Designing a minibinder against an archaeal DUF465 protein

The target was a DUF465 domain-containing protein from Candidatus Bathyarchaeota archaeon, possibly a single domain of it, and the binder was a 75-residue minibinder. Every structure and binding effect described here was predicted by computation, and none was measured.

Target sequence: MSALMAGDKRVEREYRRLLKERDRLVDELRDLKKRYEKGEMDEETYQRNRYDLERRIVEVMDRITQLKFLLGAG

Starting design: NKIKSLFDKDDIEFLMSIFMAVVEFINKIKNPKEILELFEEFKEFLEELAKKNGSSLFKIMSEKLEKKIKPKLKQ

Predicted structure:
Amino acid sequence: MSALMAGDKRVEREYRRLLKERDRLVDELRDLKKRYEKGEMDEETYQRNRYDLERRIVEVMDRITQLKFLLGAG
Amino acid sequence: NKIKSLFDKDDIEFLMSIFMAVVEFINKIKNPKEILELFEEFKEFLEELAKKNGSSLFKIMSEKLEKKIKPKLKQ
């Protein structure tokens, strides 16, 4: 049925969007670390922002694994 | 020591690869005892990394993996 194939394409688009979001979050974390090492923020702000980014990265990766298996390799 | 040097360089990408691999094995493995053995080996590894790096990422990953494994252990 056409609706089922449309659902597959939506899952594939979300999977690819999450891959890009994961990459963006990792870039933000690396940038955050560089700014801290340059002395541009205090330790408390760095640790708080780092924890938030790390949590978001794990949630995105978990979602990616779920969609990867839905797409049929798993 | 080789592993320690690698983690100082690109820990995030390495940890993401390990997390993805472990989740993939958990989804494919149907035997709860094999899943438990895999998780315990990686839990020890992740705890050691957390001690060295002070990063919450290892703890967050371990907690997420534990939540995925618990339902399978009760089957």
């Amino acid at each position: 049925m056409s609706a089922l194939m449309a659902g597959d394409k939506r899952v594939e688009r979300e999977y690819r969007r999450l891959l890009k979001e994961r990459d963006r979050l990792v870039d933000e974390l690396r940038d955050l670390k560089k700014r801290y090492e340059k002395g541009e923020m205090d330790e408390e702000t760095y640790q708080r922002n780092r924890y938030d980014l790390e949590r978001r990265i794990v949630e995105v990766m978990d979602r990616i694994t779920q969609l990867k298996f839905l797409l049929g390799a798993g | 020591n080789k592993i320690k040097s690698l983690f100082d360089k690109d820990d995030i990408e390495f940890l993401m690869s390990i997390f993805m691999a472990v989740v993939e094995f958990i989804n494919k493995i149907k035997n709860p005892k094999e899943i438990l053995e895999l998780f315990e080996e990686f839990k020890e590894f992740l705890e050691e990394l957390a001690k060295k790096n002070g990063s919450s990422l290892f703890k967050i990953m371990s907690e997420k993996l534990e939540k995925k494994i618990k339902p399978k252990l009760k089957q």

The starting design lay against the target's helices, mainly through its own first and third helices. On the first, binder I12, M16, F19, M20, V23 and N27 covered a strip that included target V26, L29, M61, T65 and F69, while binder D10 and E13 formed salt bridges with target R30. On the third, binder S56, L57 and I60 gathered around target Y51, E54 and V58, and binder K64 and K68 paired with target D62.

Each trial mutated the working design, meaning the best so far, and was compared with it. Mutations always refer to binder residues.

Trial 1. Our model suggested that F19→M with I60→S hindered recognition of the target. Binder F19 had rested against target M61 and D62, and binder I60 against target Y51, E54, R55 and V58. The variant could not be placed reliably. Serine offers little of isoleucine's nonpolar surface, a plausible cost, but the loss of the aromatic ring may also have mattered. The starting design was kept.

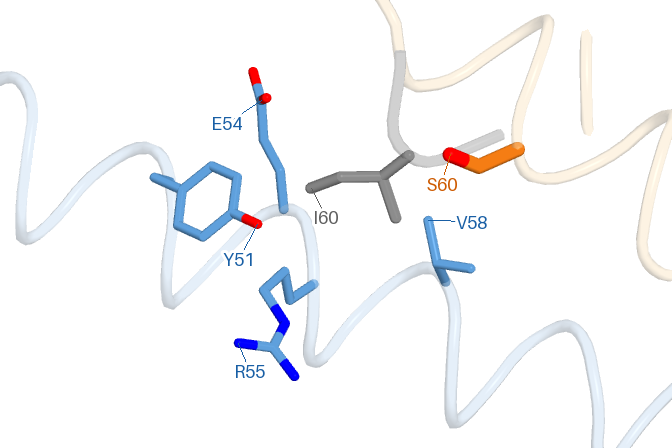
Binder I60→S beside target Y51, E54, R55 and V58, with the old side chain gray, the new one orange and target residues blue. Dashes in these pictures mark polar contacts in a single prediction; the discussion ignores those that don't recur across predictions.

Trial 2. When M20→Q was introduced, the predicted complex was tighter. Methionine had lain against target M61 and T65; glutamine kept the T65 contact and hydrogen-bonded to target K68, suggesting that a polar tip suited this spot. Elsewhere, binder F7 reached target L29, binder I12 and E13 engaged target R22, and binder N27 left target F69. This became the working design.

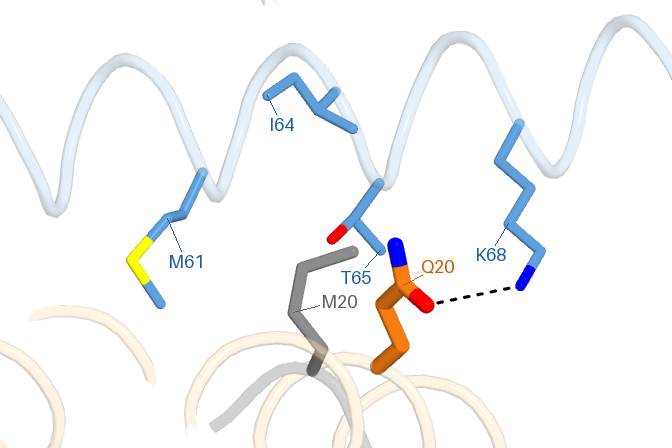
Binder M20→Q with target M61, I64, T65 and K68.

Trial 3. What happened to predicted binding with S56→T was that it went down. Serine had sat against target Y51, with a backbone hydrogen bond to target E54. No dependable pose emerged for the variant. Threonine's branched side chain may have crowded the site or fitted poorly near the start of the helix. Serine stayed.

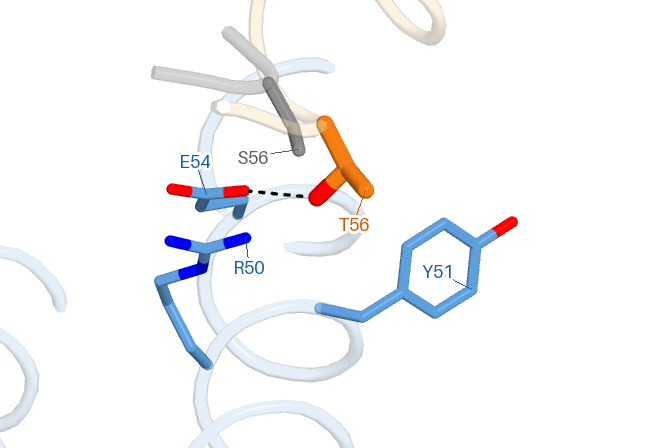
Binder S56→T with target R50, Y51 and E54.

Trial 4. Modelled binding, given K9→Y, F19→Y and S56→R, dropped sharply. Binder K9 had touched target D23, binder F19 target M61, D62 and T65, and binder S56 target Y51 and E54. The variant's placement was uncertain. Arginine might have been too bulky where threonine had already fared poorly, but no single mutation could be blamed. All were discarded.

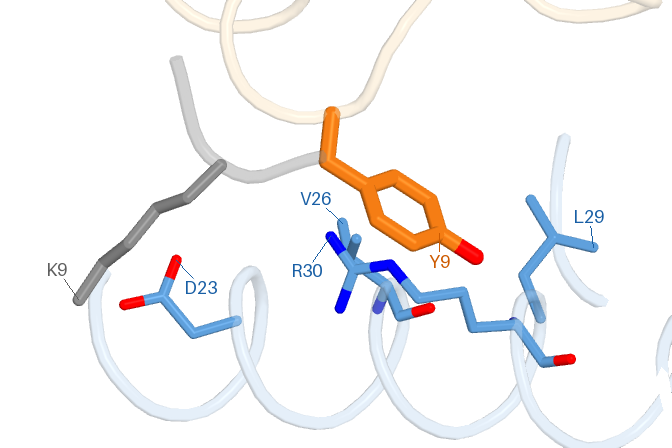
Binder K9→Y, laid onto the earlier design's pose, with target D23, V26, L29 and R30.

Trial 5. With F7→K, D8→E and I60→L in place, predicted binding fell. Binder F7 had covered target L29, binder D8 had only grazed target R30, and binder I60 had occupied the patch around target Y51 and V58. Without a trustworthy pose, the new contacts were unknown. Putting a charge beside a leucine was one possible cost. The working design was unchanged.

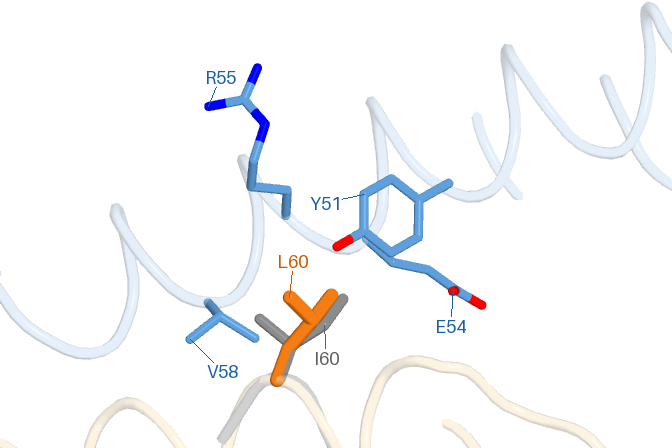
Binder I60→L with target Y51, E54, R55 and V58.

Trial 6. In the L15→I variant, predicted recognition of the target was poorer. Leucine had made only glancing contact with target M61, and the variant had no well-defined pose, so the contacts did not explain the result. Isoleucine branches closer to the backbone and might have disturbed the binder's own helix packing. Leucine was retained.

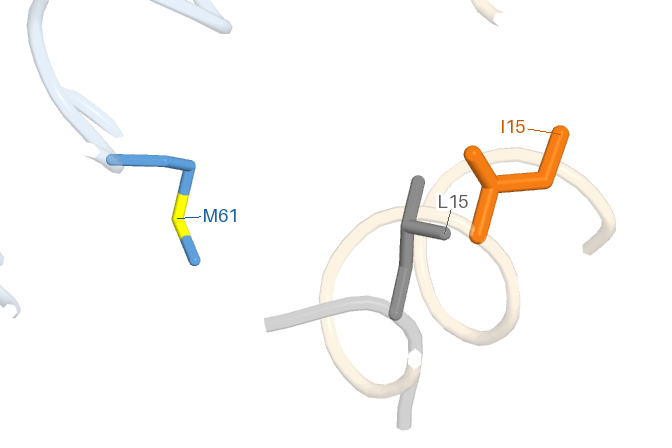
Binder L15→I beside target M61.

Trial 7. Our model suggested that D8→K, G54→D and I60→L together weakened recognition. Binder D8 and G54 had been at the fringe, brushing target R30 and R50 respectively, whereas binder I60 had been well engaged. The variant could not be positioned with confidence. Lysine near R30 could have been repelled, or leucine could have fitted less well than isoleucine. None was kept.

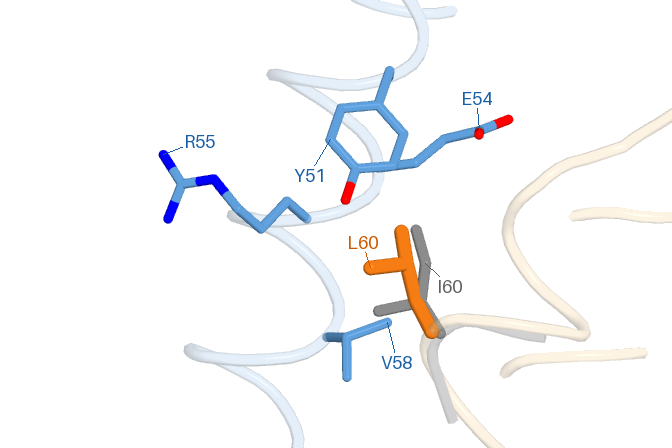
Binder I60→L among target Y51, E54, R55 and V58.

Trial 8. When L57→N was introduced, the modelled complex was much weaker. Leucine had nestled against target E54 and I57, and no reliable arrangement was found with asparagine. This lone mutation suggested a need for nonpolar bulk, since a short amide covers less surface and is costly to bury without hydrogen-bond partners. Leucine stayed.

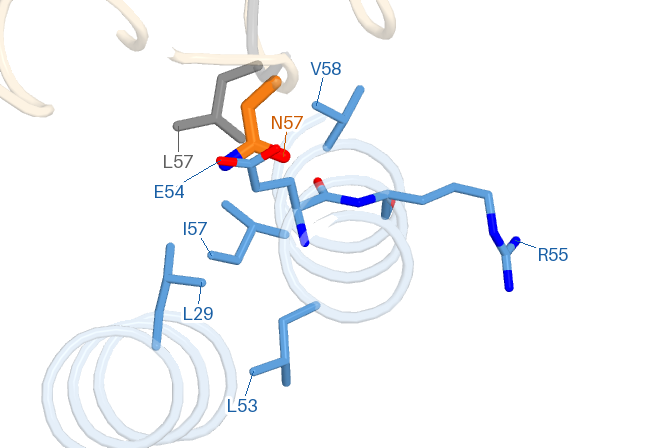
Binder L57→N, laid onto the earlier design's pose, with target L29, L53, E54, R55, I57 and V58.

Trial 9. With S5→D and M16→Q, what happened to predicted binding was that it went up greatly. Binder S5 had lacked a stable contact, whereas aspartate formed a salt bridge with target K33. Glutamine preserved methionine's packing against target R22, M61 and I64, and added hydrogen bonds to R22, T65 and the M61 backbone. Its amide apparently satisfied polar groups bordering a greasy patch, though the two mutations were not separated.

Binder L6 also settled against target L29 and K33, and binder I12 against target M61. Binder F7 left target L29, binder E13 lost its bridge to target R22, and binder Q20 lost its hydrogen bond to target K68. Both mutations entered the working design.

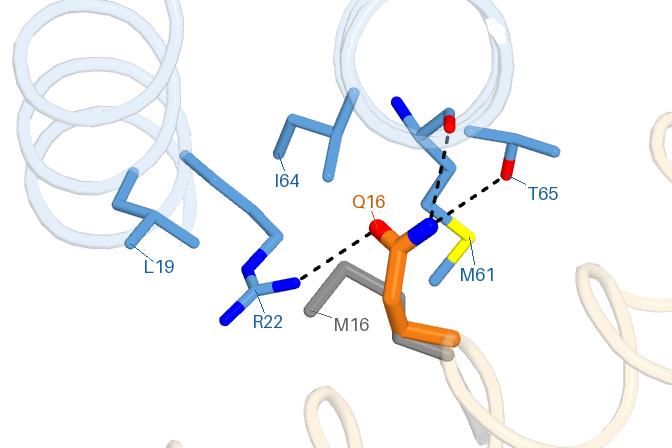
Binder M16→Q with target L19, R22, M61, I64 and T65.

Trial 10. Computed binding, given L15→Q and S56→A, dropped. Locally little changed: binder position 15 still skimmed target M61, and alanine retained serine's contact with target Y51 and backbone bond to target E54. Farther off, binder G54 and M61 gained contacts, but binder D5 and L6 lost their hold on target K33, and L6 also left target L29. That loosening may have contributed. Neither mutation was kept.

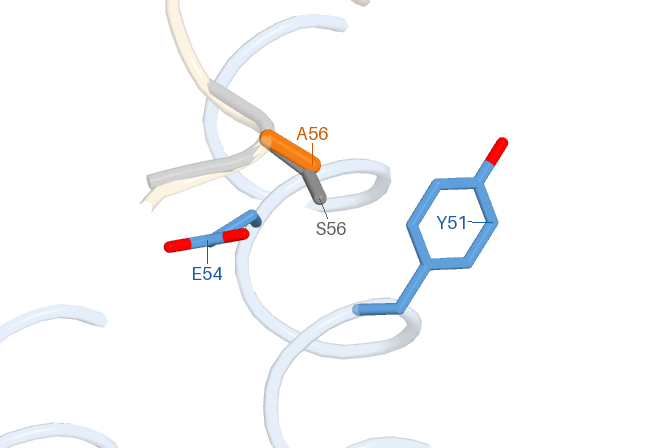
Binder S56→A with target Y51 and E54.

Trial 11. With K9→E and L57→K in place, predicted binding fell steeply. Binder K9 had lain along target D23 and V26 and formed a salt bridge with target D27; binder L57 had contacted target E54, I57 and V58. The variant's pose was unresolved. Glutamate could not keep the D27 bridge, and lysine put a charge where asparagine had already fared badly, so both were plausible contributors. The working design stood.

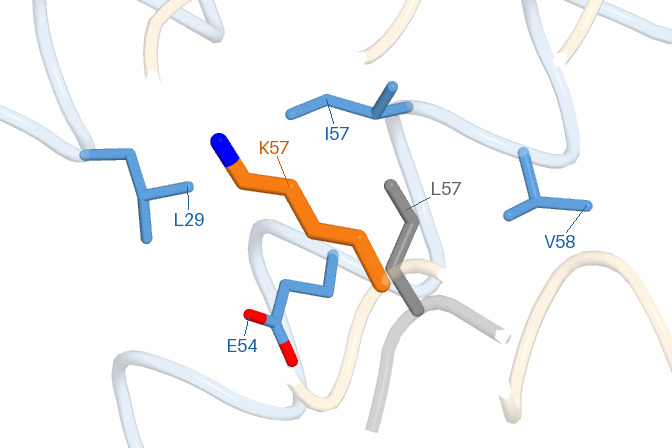
Binder L57→K, laid onto the earlier design's pose, with target L29, E54, I57 and V58.

Trial 12. In the variant with L6→I, E13→Y and F19→Y, predicted recognition was better. Binder I6 touched only target K33, where leucine had also reached target L29 and R50. Binder E13 had scarcely met target R22, but tyrosine lay against R22 and D23 and hydrogen-bonded to D23. Binder Y19 kept phenylalanine's contacts with target D62 and T65 and added a hydrogen bond to D62.

Each tyrosine thus offered a ring for packing and a hydroxyl suited to an aspartate, which may have outweighed some packing lost by binder I12, Q16 and L57. Credit belonged to the set, although F19→Y now seemed a less likely cause of the drop in trial 4. All three were carried forward.

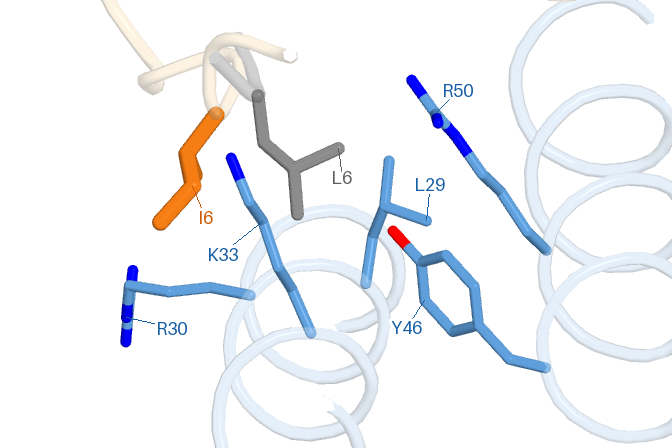
Binder L6→I with target L29, R30, K33, Y46 and R50.

Trial 13. Our model suggested that K9→E with I60→L hindered recognition. Binder position 9 exchanged its salt bridge with target D27 for one with target R30, while leucine touched the same target residues as isoleucine had. Binder L57 gained target I57, but binder L57 and M61 both left target V58, and binder I6 left target K33. The new bridge apparently did not make up for these shifts. Both mutations were dropped.

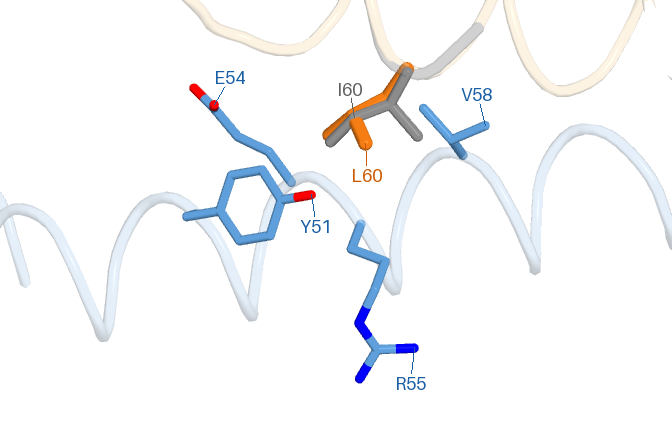
Binder I60→L against target Y51, E54, R55 and V58.

Trial 14. When K9→R, Y13→L and Q16→I were introduced, the predicted complex was far weaker. No credible pose was obtained. Arginine preserved the charge that had paired with target D27, but leucine could not reproduce binder Y13's hydrogen bond to target D23, nor isoleucine binder Q16's bonds to target R22, M61 and T65. Losing these polar groups was a likely explanation, though not isolated. The working design was retained.

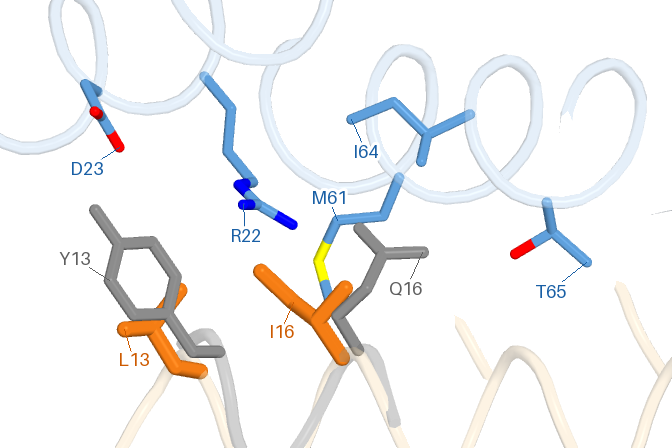
Binder Q16→I and Y13→L, laid onto the earlier design's pose, with target R22, D23, M61, I64 and T65.

Trial 15. What happened to predicted binding with S56→A was that it stayed about level. Alanine kept the contact with target Y51 and the backbone hydrogen bond to target E54, so small size seemed more important than the hydroxyl. This pointed toward L15→Q as the liability in trial 10, although the background had since changed. Serine remained.

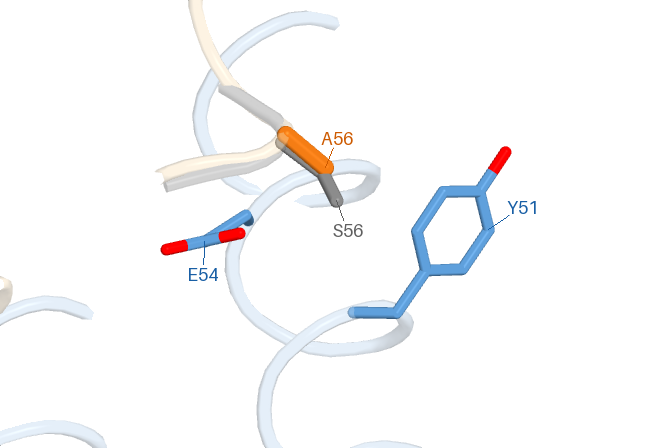
Binder S56→A next to target Y51 and E54.

Trial 16. Modelled binding, given N1→S, was essentially unchanged. Neither residue made lasting contact with the target from the binder's terminus. Binder I6 picked up a contact with target R50, with no evident benefit. The mutation was not adopted.

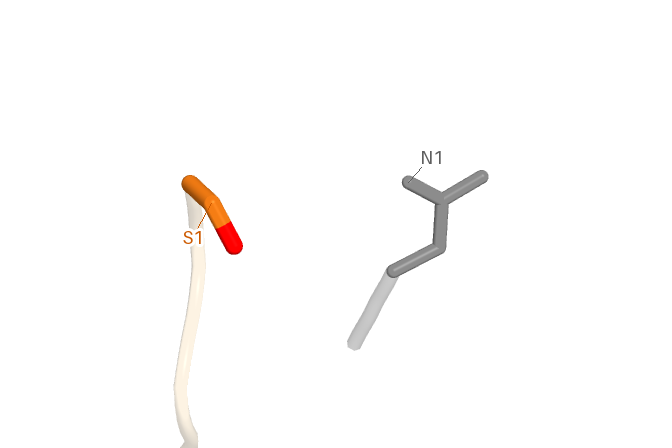
Binder N1→S, with the old binder laid onto the new pose and no target residue near enough to draw.

Trial 17. With E24→G and G54→D in place, predicted binding held roughly steady. Glycine gave up most of glutamate's contact with target F69, and aspartate, like the glycine before it, only brushed target R50. Binder K9 also came near the like charge of target R30. Both mutated positions appeared tolerant, unless their effects cancelled. The working design stayed as it was.

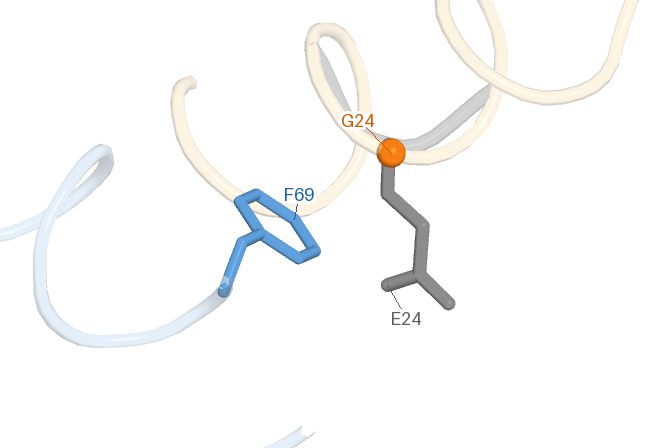
Binder E24→G beside target F69.

Trial 18. In the variant with E24→Y, M61→P and K64→L, predicted recognition was much poorer. Tyrosine still touched target F69. Proline kept contact with target V58 but lost target M61, while leucine kept target D62 but gave up V58 and lysine's salt bridge with target E59. A proline disrupting the third helix and a charge removed beside acidic residues could both have hurt. None was kept.

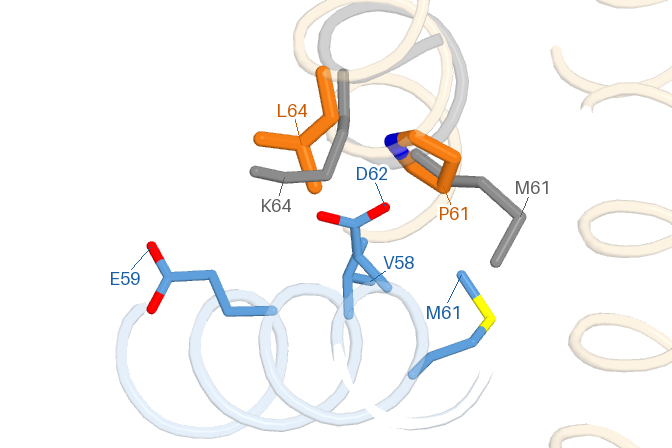
Binder K64→L and M61→P with target V58, E59, M61 and D62.

The best design overall was that of trial 12, carrying S5→D, L6→I, E13→Y, M16→Q, F19→Y and M20→Q. It had a confidently modelled interface and was predicted to bind far better than the start.

Final design: NKIKDIFDKDDIYFLQSIYQAVVEFINKIKNPKEILELFEEFKEFLEELAKKNGSSLFKIMSEKLEKKIKPKLKQ

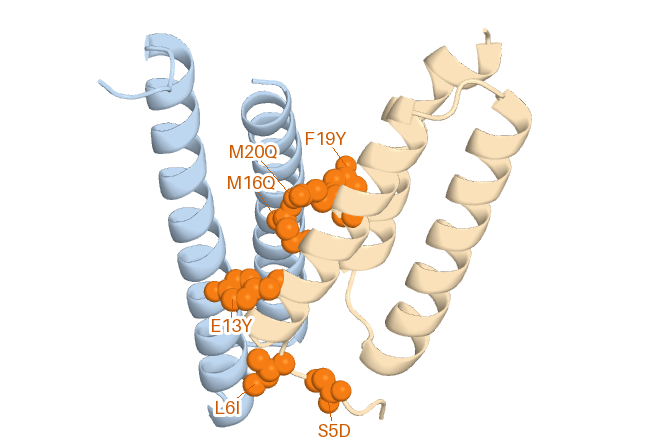
The whole final complex, with the target pale blue, the binder pale orange and side chains that differ from the start as orange spheres.

For this target, the predictions favored a first helix that combined packing with hydrogen bonding. Binder Q16 reached target R22, M61 and T65, binder Y13 and Y19 bonded to target D23 and D62, and binder Q20 lay against target T65, K68 and F69. Of these, only Q20 was tested alone. Nonpolar binder I12, L15 and V23 completed this face, and binder K9 paired with target D27.

On the third helix, the predictions favored serine or alanine at binder position 56, by target Y51 and E54, and nonpolar L57, I60 and M61 around target V58. Binder K64 and K68 supplied positive charge for target E59 and D62. Binder positions 1, 24 and 54 appeared more forgiving.

The clearest things to avoid, from single mutations, were asparagine at binder position 57, threonine at 56 and isoleucine at 15. Combined mutations also argued, less directly, against reversing the charge at 9, making 13 and 16 purely nonpolar, replacing I60 even with leucine, putting proline at 61 and removing the charge at 64.